The target is a bacterial transcriptional regulator of the PaaX family. Its binding site consists mostly of beta strands, with neighboring loop and helix residues.

Target sequence: MRDAFSDQLDTIVSALPLRAAGFIVTLYGDAVVPRGGEVWIGTIIETCAMAGISETLVRTAVSRLVAAGQLEGWRRGRRSFYRLSDAARAEFDEASRLIYGPPEPWSWRFVHLPEGEAETRMVQLERQGYARLKPTLAVGPARGTPPKGLLSFDAVPAGAEALLADFAAQAWDLAPHAAAYRALIGHFAPLETCAPGDGAQALAARLLLVHAWRHALLRDPRLPPEALPADWPGHAARDLFHRLYAALSPLADSHIGRRFEGAQGLLPPQAAPLPGAKIEAGQTLGGGVRRTG

The starting design, an 85-residue minibinder: GVELDFKLPSGKYFRANIDIEEQPQFLGASATDKYLYILILLKDGYQIHRFKIKKDGDKITVTPDAIIYSDSDLPVKITVKEIKR

A model of the two together, with the target as the first chain:
Amino acid sequence: MRDAFSDQLDTIVSALPLRAAGFIVTLYGDAVVPRGGEVWIGTIIETCAMAGISETLVRTAVSRLVAAGQLEGWRRGRRSFYRLSDAARAEFDEASRLIYGPPEPWSWRFVHLPEGEAETRMVQLERQGYARLKPTLAVGPARGTPPKGLLSFDAVPAGAEALLADFAAQAWDLAPHAAAYRALIGHFAPLETCAPGDGAQALAARLLLVHAWRHALLRDPRLPPEALPADWPGHAARDLFHRLYAALSPLADSHIGRRFEGAQGLLPPQAAPLPGAKIEAGQTLGGGVRRTG
Amino acid sequence: GVELDFKLPSGKYFRANIDIEEQPQFLGASATDKYLYILILLKDGYQIHRFKIKKDGDKITVTPDAIIYSDSDLPVKITVKEIKR
Repeated sequence: MRDAFSDQLDTIVSALPLRAAGFIVTLYGDAVVPRGGEVWIGTIIETCAMAGISETLVRTAVSRLVAAGQLEGWRRGRRSFYRLSDAARAEFDEASRLIYGPPEPWSWRFVHLPEGEAETRMVQLERQGYARLKPTLAVGPARGTPPKGLLSFDAVPAGAEALLADFAAQAWDLAPHAAAYRALIGHFAPLETCAPGDGAQALAARLLLVHAWRHALLRDPRLPPEALPADWPGHAARDLFHRLYAALSPLADSHIGRRFEGAQGLLPPQAAPLPGAKIEAGQTLGGGVRRTG
Repeated sequence: GVELDFKLPSGKYFRANIDIEEQPQFLGASATDKYLYILILLKDGYQIHRFKIKKDGDKITVTPDAIIYSDSDLPVKITVKEIKR
């Protein structure tokens, strides 16, 4: 008799290019920060071992995260404990709404670039997900505050969904992002048809899922729906993420409550609610649309 | 010319008229208290048209003011149209 869940978990671990430091950040964000933010180094080692990461790599990665100012360590008795720095915690709080929440509201934004500043300003805008449509005109998904000091236009592309998809295919290379979402679906969808053997497997699968989802989602330009192909795999990947995360969480949370050692004792199995984060099955937030003549 | 209807959050509409022979693609708009800016795409370039905003009670009218940017080679005729309040 084969353990199908464990076999698929091994396949995922072999296929994902896991870096120890990145996985530790995922571990903290998903399991530790909601439960006080502190764990013993032995907990980190044990948990990373479930994802195939050696103790030596964990200790090296923790040292690098401390040197980079992302973790802070101290000793209590014979044990070393680590927490996220305030800055890393703030970055996690900002990202958690995107990772765990519903799709962002969306629309297009066009930005006019003064001719004397076009090249300098465009470099900054590209880092924010904009593409250059014309030498002095940039376009991107409207997210956050408009670029300061530039004339910005909220797009109203009614009836232009196909044009925006064609433009996006020419302006952004969506193929790598589509491939990342399809790979996530291929690796994790099989876990829906079998049960984890214990809480350790459930937690390992959940952490790998969050890690893969975070990596794909945060690199995705996250274009508005009218700019995406009709069969965009990101929609199915988001639905899978929420279903599988919810299914794995009861056993994963139980494992955390039994095995995760903080400085004040075992961490609670129930997480504190994250700021603005929640898991919503099947719910979508739509963007605003204006009529054009 | 080309007519563009804009829907306000109140559900009411106002109309901007662009006197242009080429059919433009409307890309977007921006507004301040005094000015409406309309971004259009043409065959060979884009233009930014500025309109003055006039409020009369709950009625909004806009009138052409200037083309503040153009990189189009095509002739563009701009007719000032005053919309009655």

Nothing here comes from an experiment: a model predicts every structure and outcome. Each round edits the best design so far, called the baseline.

Round 1. Binder L39, in strand 4, rests against target F110, L137 and F153. What does L39->E do?

Result: It is predicted to weaken binding greatly, and the baseline stands. The model cannot place the binder reliably, probably because a carboxylate is costly to bury among hydrophobic side chains.

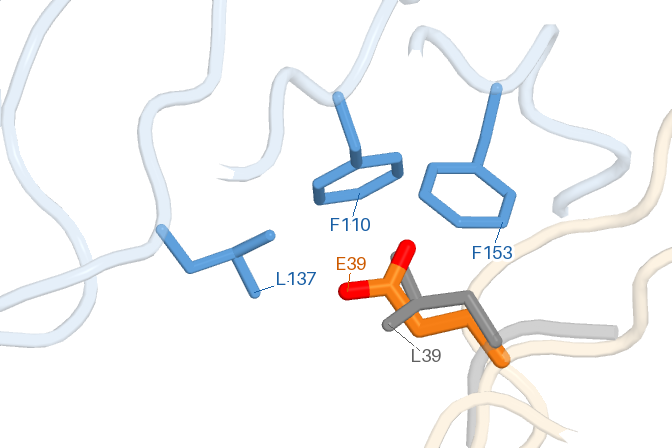
L39->E laid onto the baseline pose, with the old side chain gray, the new one orange, and target F110, L137 and F153 blue. These views use one predicted model apiece and draw its polar contacts as dashes; some don't hold up in repeat predictions, and the text doesn't count them.

Round 2. In the same strand, binder L41 only grazes target K134. How does L41->S fare?

Result: A large predicted loss, with no dependable binding mode. So faint a contact does not explain this, though small, polar serine may support the sheet less well. L41 stays.

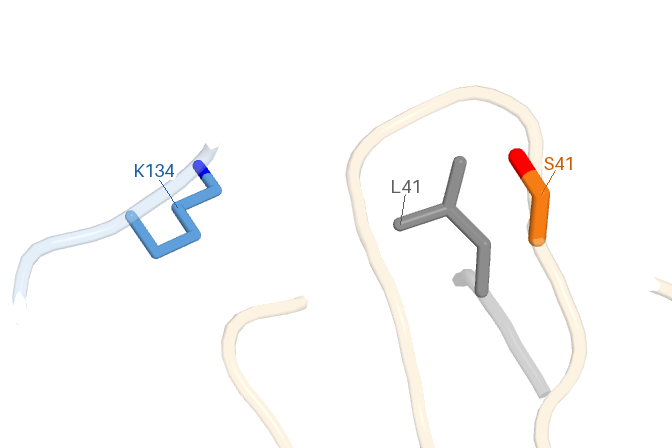
L41->S beside target K134.

Round 3. Binder E3, in strand 1, makes marginal contact with target G293. What follows from E3->G?

Result: The variant is far less likely to bind, by the model, and its placement is uncertain. Flexible glycine might loosen the strand, but the contacts offer no clear cause. The edit is dropped.

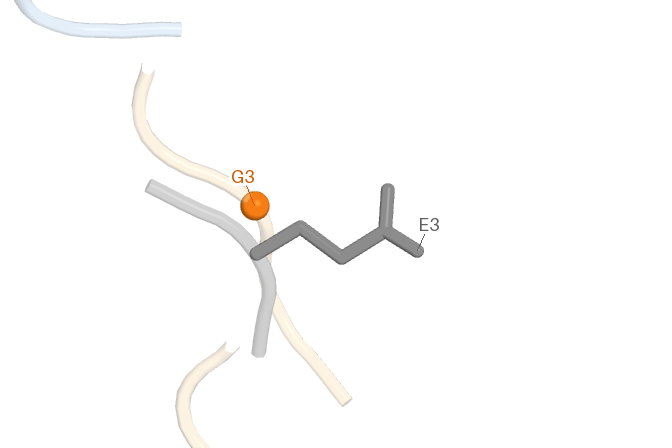
E3->G, with no target residue near enough to draw.

Round 4. Binder I48, in strand 5, lies against target H112, L151 and F153. What happens with I48->L?

Result: The edit is predicted to destabilize the complex severely and is discarded. No reliable pose emerges. Leucine matches isoleucine in size and hydrophobicity but branches farther from the backbone, so shape or strand preference probably matters here.

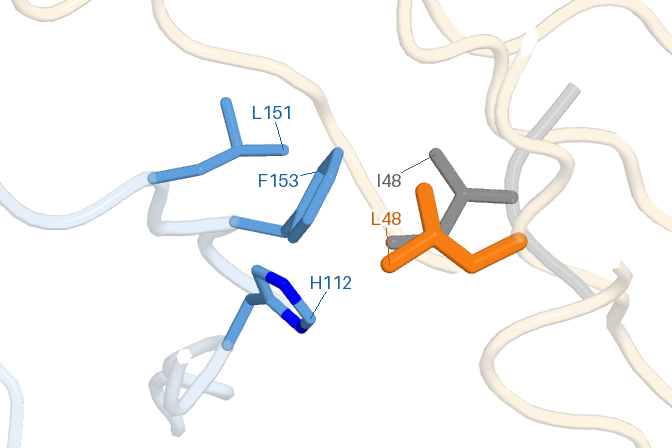
I48->L with target H112, L151 and F153.

Round 5. Binder L39 contacts target F110, L137 and F153. What is the effect of L39->V?

Result: Binding is predicted to diminish sharply, so leucine remains. The model finds no convincing arrangement. Valine is hydrophobic but shorter, which suggests that this position needs reach as well as a nonpolar surface.

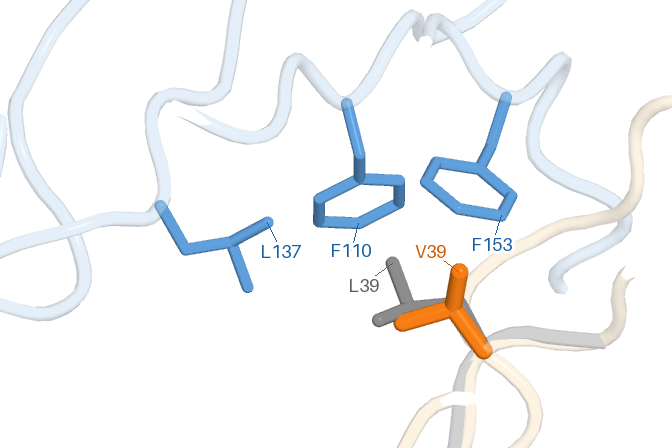
L39->V laid onto the baseline pose, with target F110, L137 and F153.

Round 6. Binder E3 just brushes target G293. How does E3->N compare with the baseline?

Result: A large predicted loss, with no trustworthy pose, and E3 is kept. Like glycine, asparagine removes the negative charge and tends to suit strands poorly. Either could contribute.

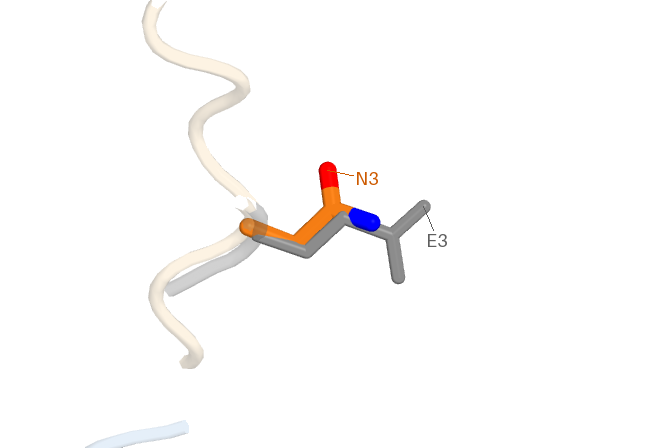
E3->N laid onto the baseline pose, with no target residue in drawing range.

Round 7. At that same light contact with target G293, what does binder edit E3->H do?

Result: It is predicted to weaken binding greatly, leaving the docking unresolved and the baseline unchanged. All three replacements remove an acidic group, so charge may matter, although the contact with G293 does not show why.

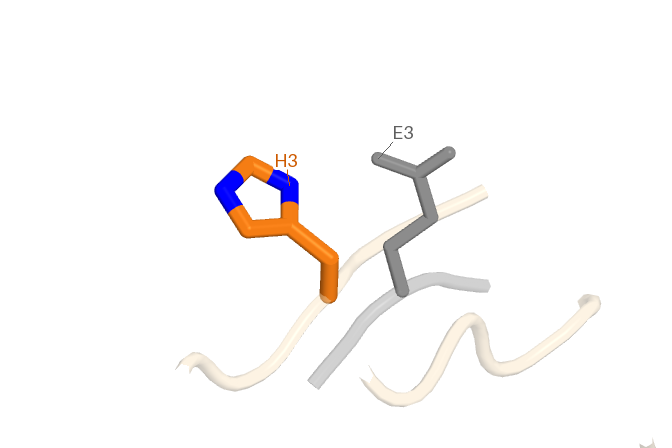
E3->H, with no target residue close enough to show.

Round 8. Binder L39 sits on target F110, L137 and F153. What comes of L39->K?

Result: By the model, this design is much less likely to bind, and it is set aside. It has no well-defined pose. Lysine has length but carries a charge, so together with glutamate and valine it points to a need for a sufficiently long, nonpolar side chain.

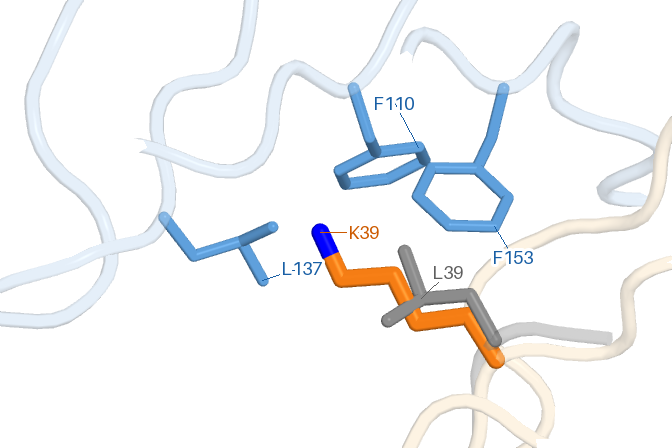
L39->K laid onto the baseline pose, near target F110, L137 and F153.

Round 9. Binder K77, in strand 7, has no persistent contact with the target. How does K77->R fare?

Result: A predicted loss, so K77 stays. Arginine makes no lasting contact either, while the backbone hydrogen bond between binder L27 and target V156 disappears. The effect seems indirect, and the contacts do not reveal its route.

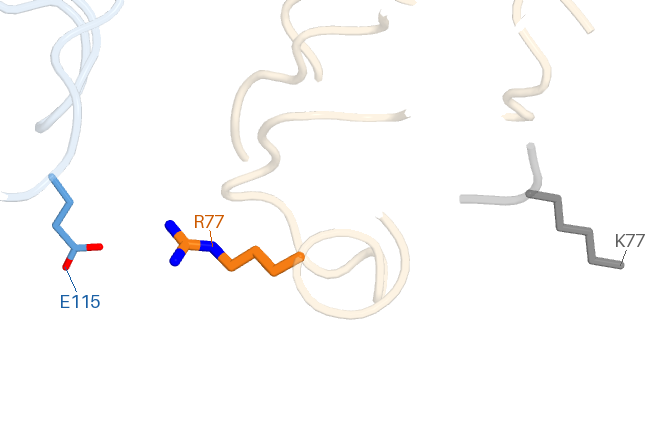
K77->R near target E115, with the old binder laid onto the new pose.

Round 10. Binder F6, in strand 1, does not consistently touch the target. What happens with F6->M?

Result: The edit is predicted to boost binding greatly and enters the baseline. M6 only skims target G286, but the pose shifts. Binder G1 gains backbone hydrogen bonding with target T292, as does binder E3 with target R290. Meanwhile, binder L27 comes off target F110, and binder L39 off target L137. Flexible methionine may let strand 1 settle alongside the target's C-terminal segment and pair with it.

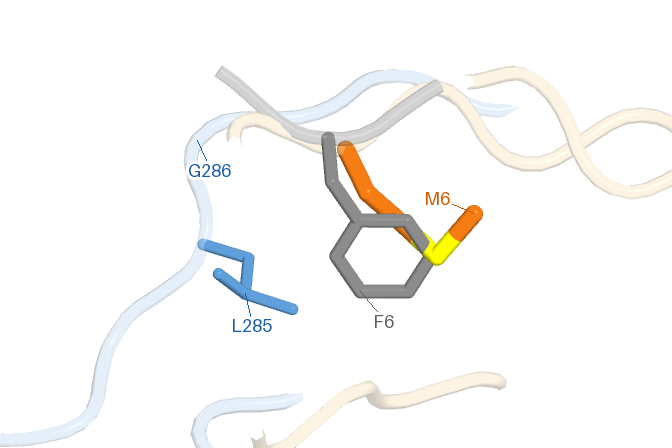
F6->M near target L285 and G286, with the old binder laid onto the new pose.

Round 11. Binder L74 lies in a loop, without sustained target contact. What does L74->Q do to the baseline carrying M6?

Result: It is predicted to strengthen binding and is carried forward. Q74 does not engage the target either. Elsewhere, binder F26 and L41 now meet target F167, and binder A29 gains a backbone hydrogen bond with target D154. Binder E3 loses a salt bridge to target R290, binder D5 a backbone hydrogen bond to target G288, and binder F26 its contact with target A155. Polar glutamine may suit the loop better, but how it causes these changes is unclear.

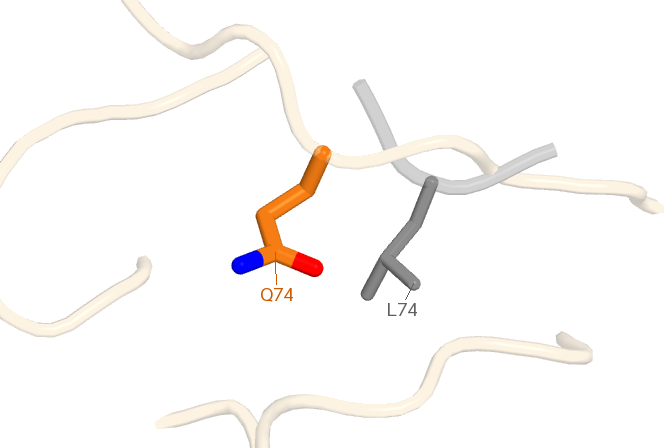
L74->Q, with no target residue near enough to appear.

Round 12. Binder A29, in strand 3, pairs its backbone with that of target D154. What is the effect of A29->Y?

Result: The edit is predicted to destabilize the complex and is not kept. Y29 leans on target L285, binder F26 regains target A155, and binder L41 trades target F167 for L133. The bulky ring may nudge the interface into a less favorable fit despite its added contact.

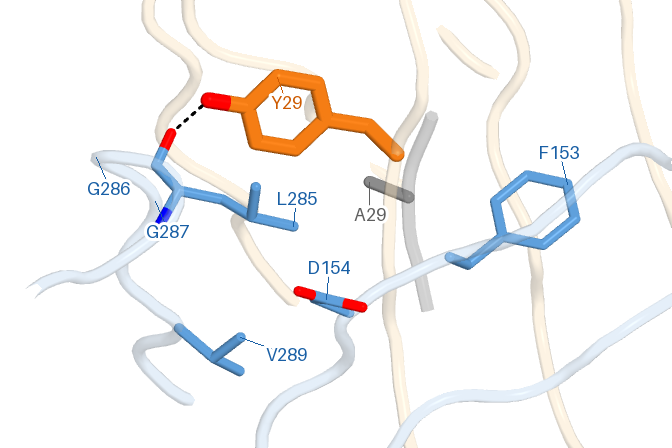
A29->Y among target F153, D154, L285, G286, G287 and V289.

Round 13. Binder T32 is a loop residue with no regular target partner. What follows from T32->D?

Result: Predicted binding is essentially unchanged, and the baseline keeps threonine. D32 also lacks a partner, though binder L41 picks up target L133. The loop probably leaves the new charge in solvent.

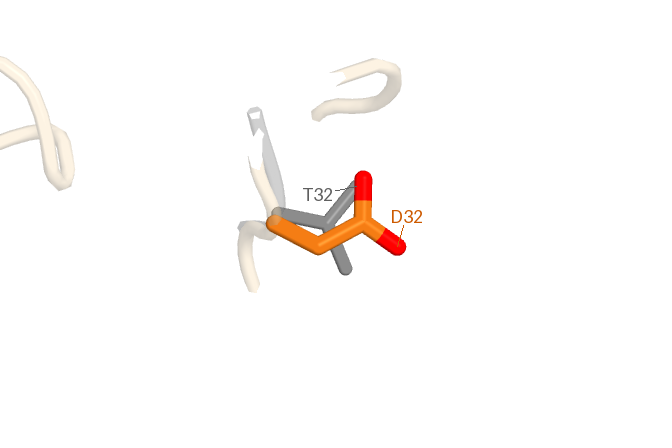
T32->D, with no target residue within drawing distance.

Round 14. Binder I48 nestles against target H112, L151 and F153. How does I48->V fare?

Result: A large predicted loss, so isoleucine stays. Of those partners, V48 retains only F153, and binder A29 loses its backbone bond to target D154. Binder D71 gains packing and a salt bridge with target K134, which does not compensate. Valine keeps the branching but is smaller, whereas leucine keeps the size but moves the branch. The site appears to need both features.

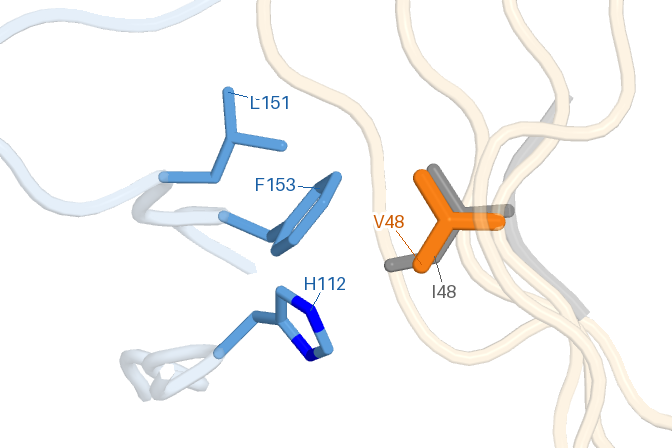
I48->V with target H112, L151 and F153.

The best design overall carries F6->M/L74->Q. It shows a large predicted gain over the start, and its interface is modelled with confidence.

Final sequence: GVELDMKLPSGKYFRANIDIEEQPQFLGASATDKYLYILILLKDGYQIHRFKIKKDGDKITVTPDAIIYSDSDQPVKITVKEIKR

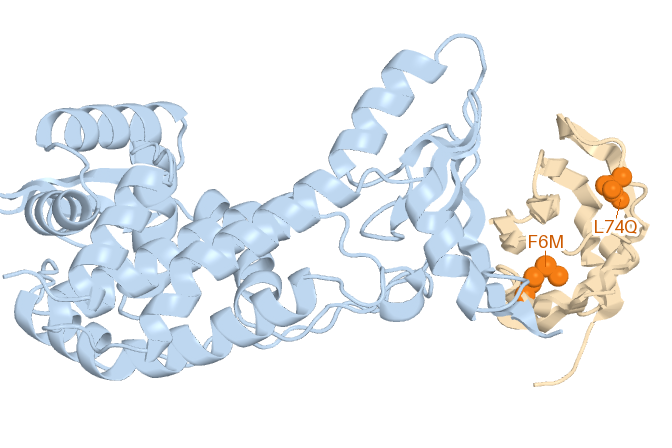
The whole final complex, with the target pale blue, the binder pale orange and the side chains from F6->M/L74->Q as orange spheres.

The predictions favor a binder that pairs backbones with this target and covers its hydrophobic face. In the best design, binder Q25, L27 and A29 form backbone hydrogen bonds with target A158, V156 and D154, while binder E3 and D5 pair with target T292 and R290. Binder F26, Y37, L39, L41 and I48 supply aromatic and aliphatic packing over target F110, L151, F153 and F167. Binder Y46 and Y69 add hydrogen bonds to target T136 and rest on target H112, although none of these aromatic binder positions is tested by an edit.

Among the binder residues compared, the model prefers leucine at 39 and 41, isoleucine at 48, small alanine at 29, glutamate at 3, methionine at 6, glutamine at 74 and lysine at 77. It disfavors charge at 39, a bulky ring at 29, and shortening or reshaping the aliphatic side chains that face the target, even by edits that look conservative.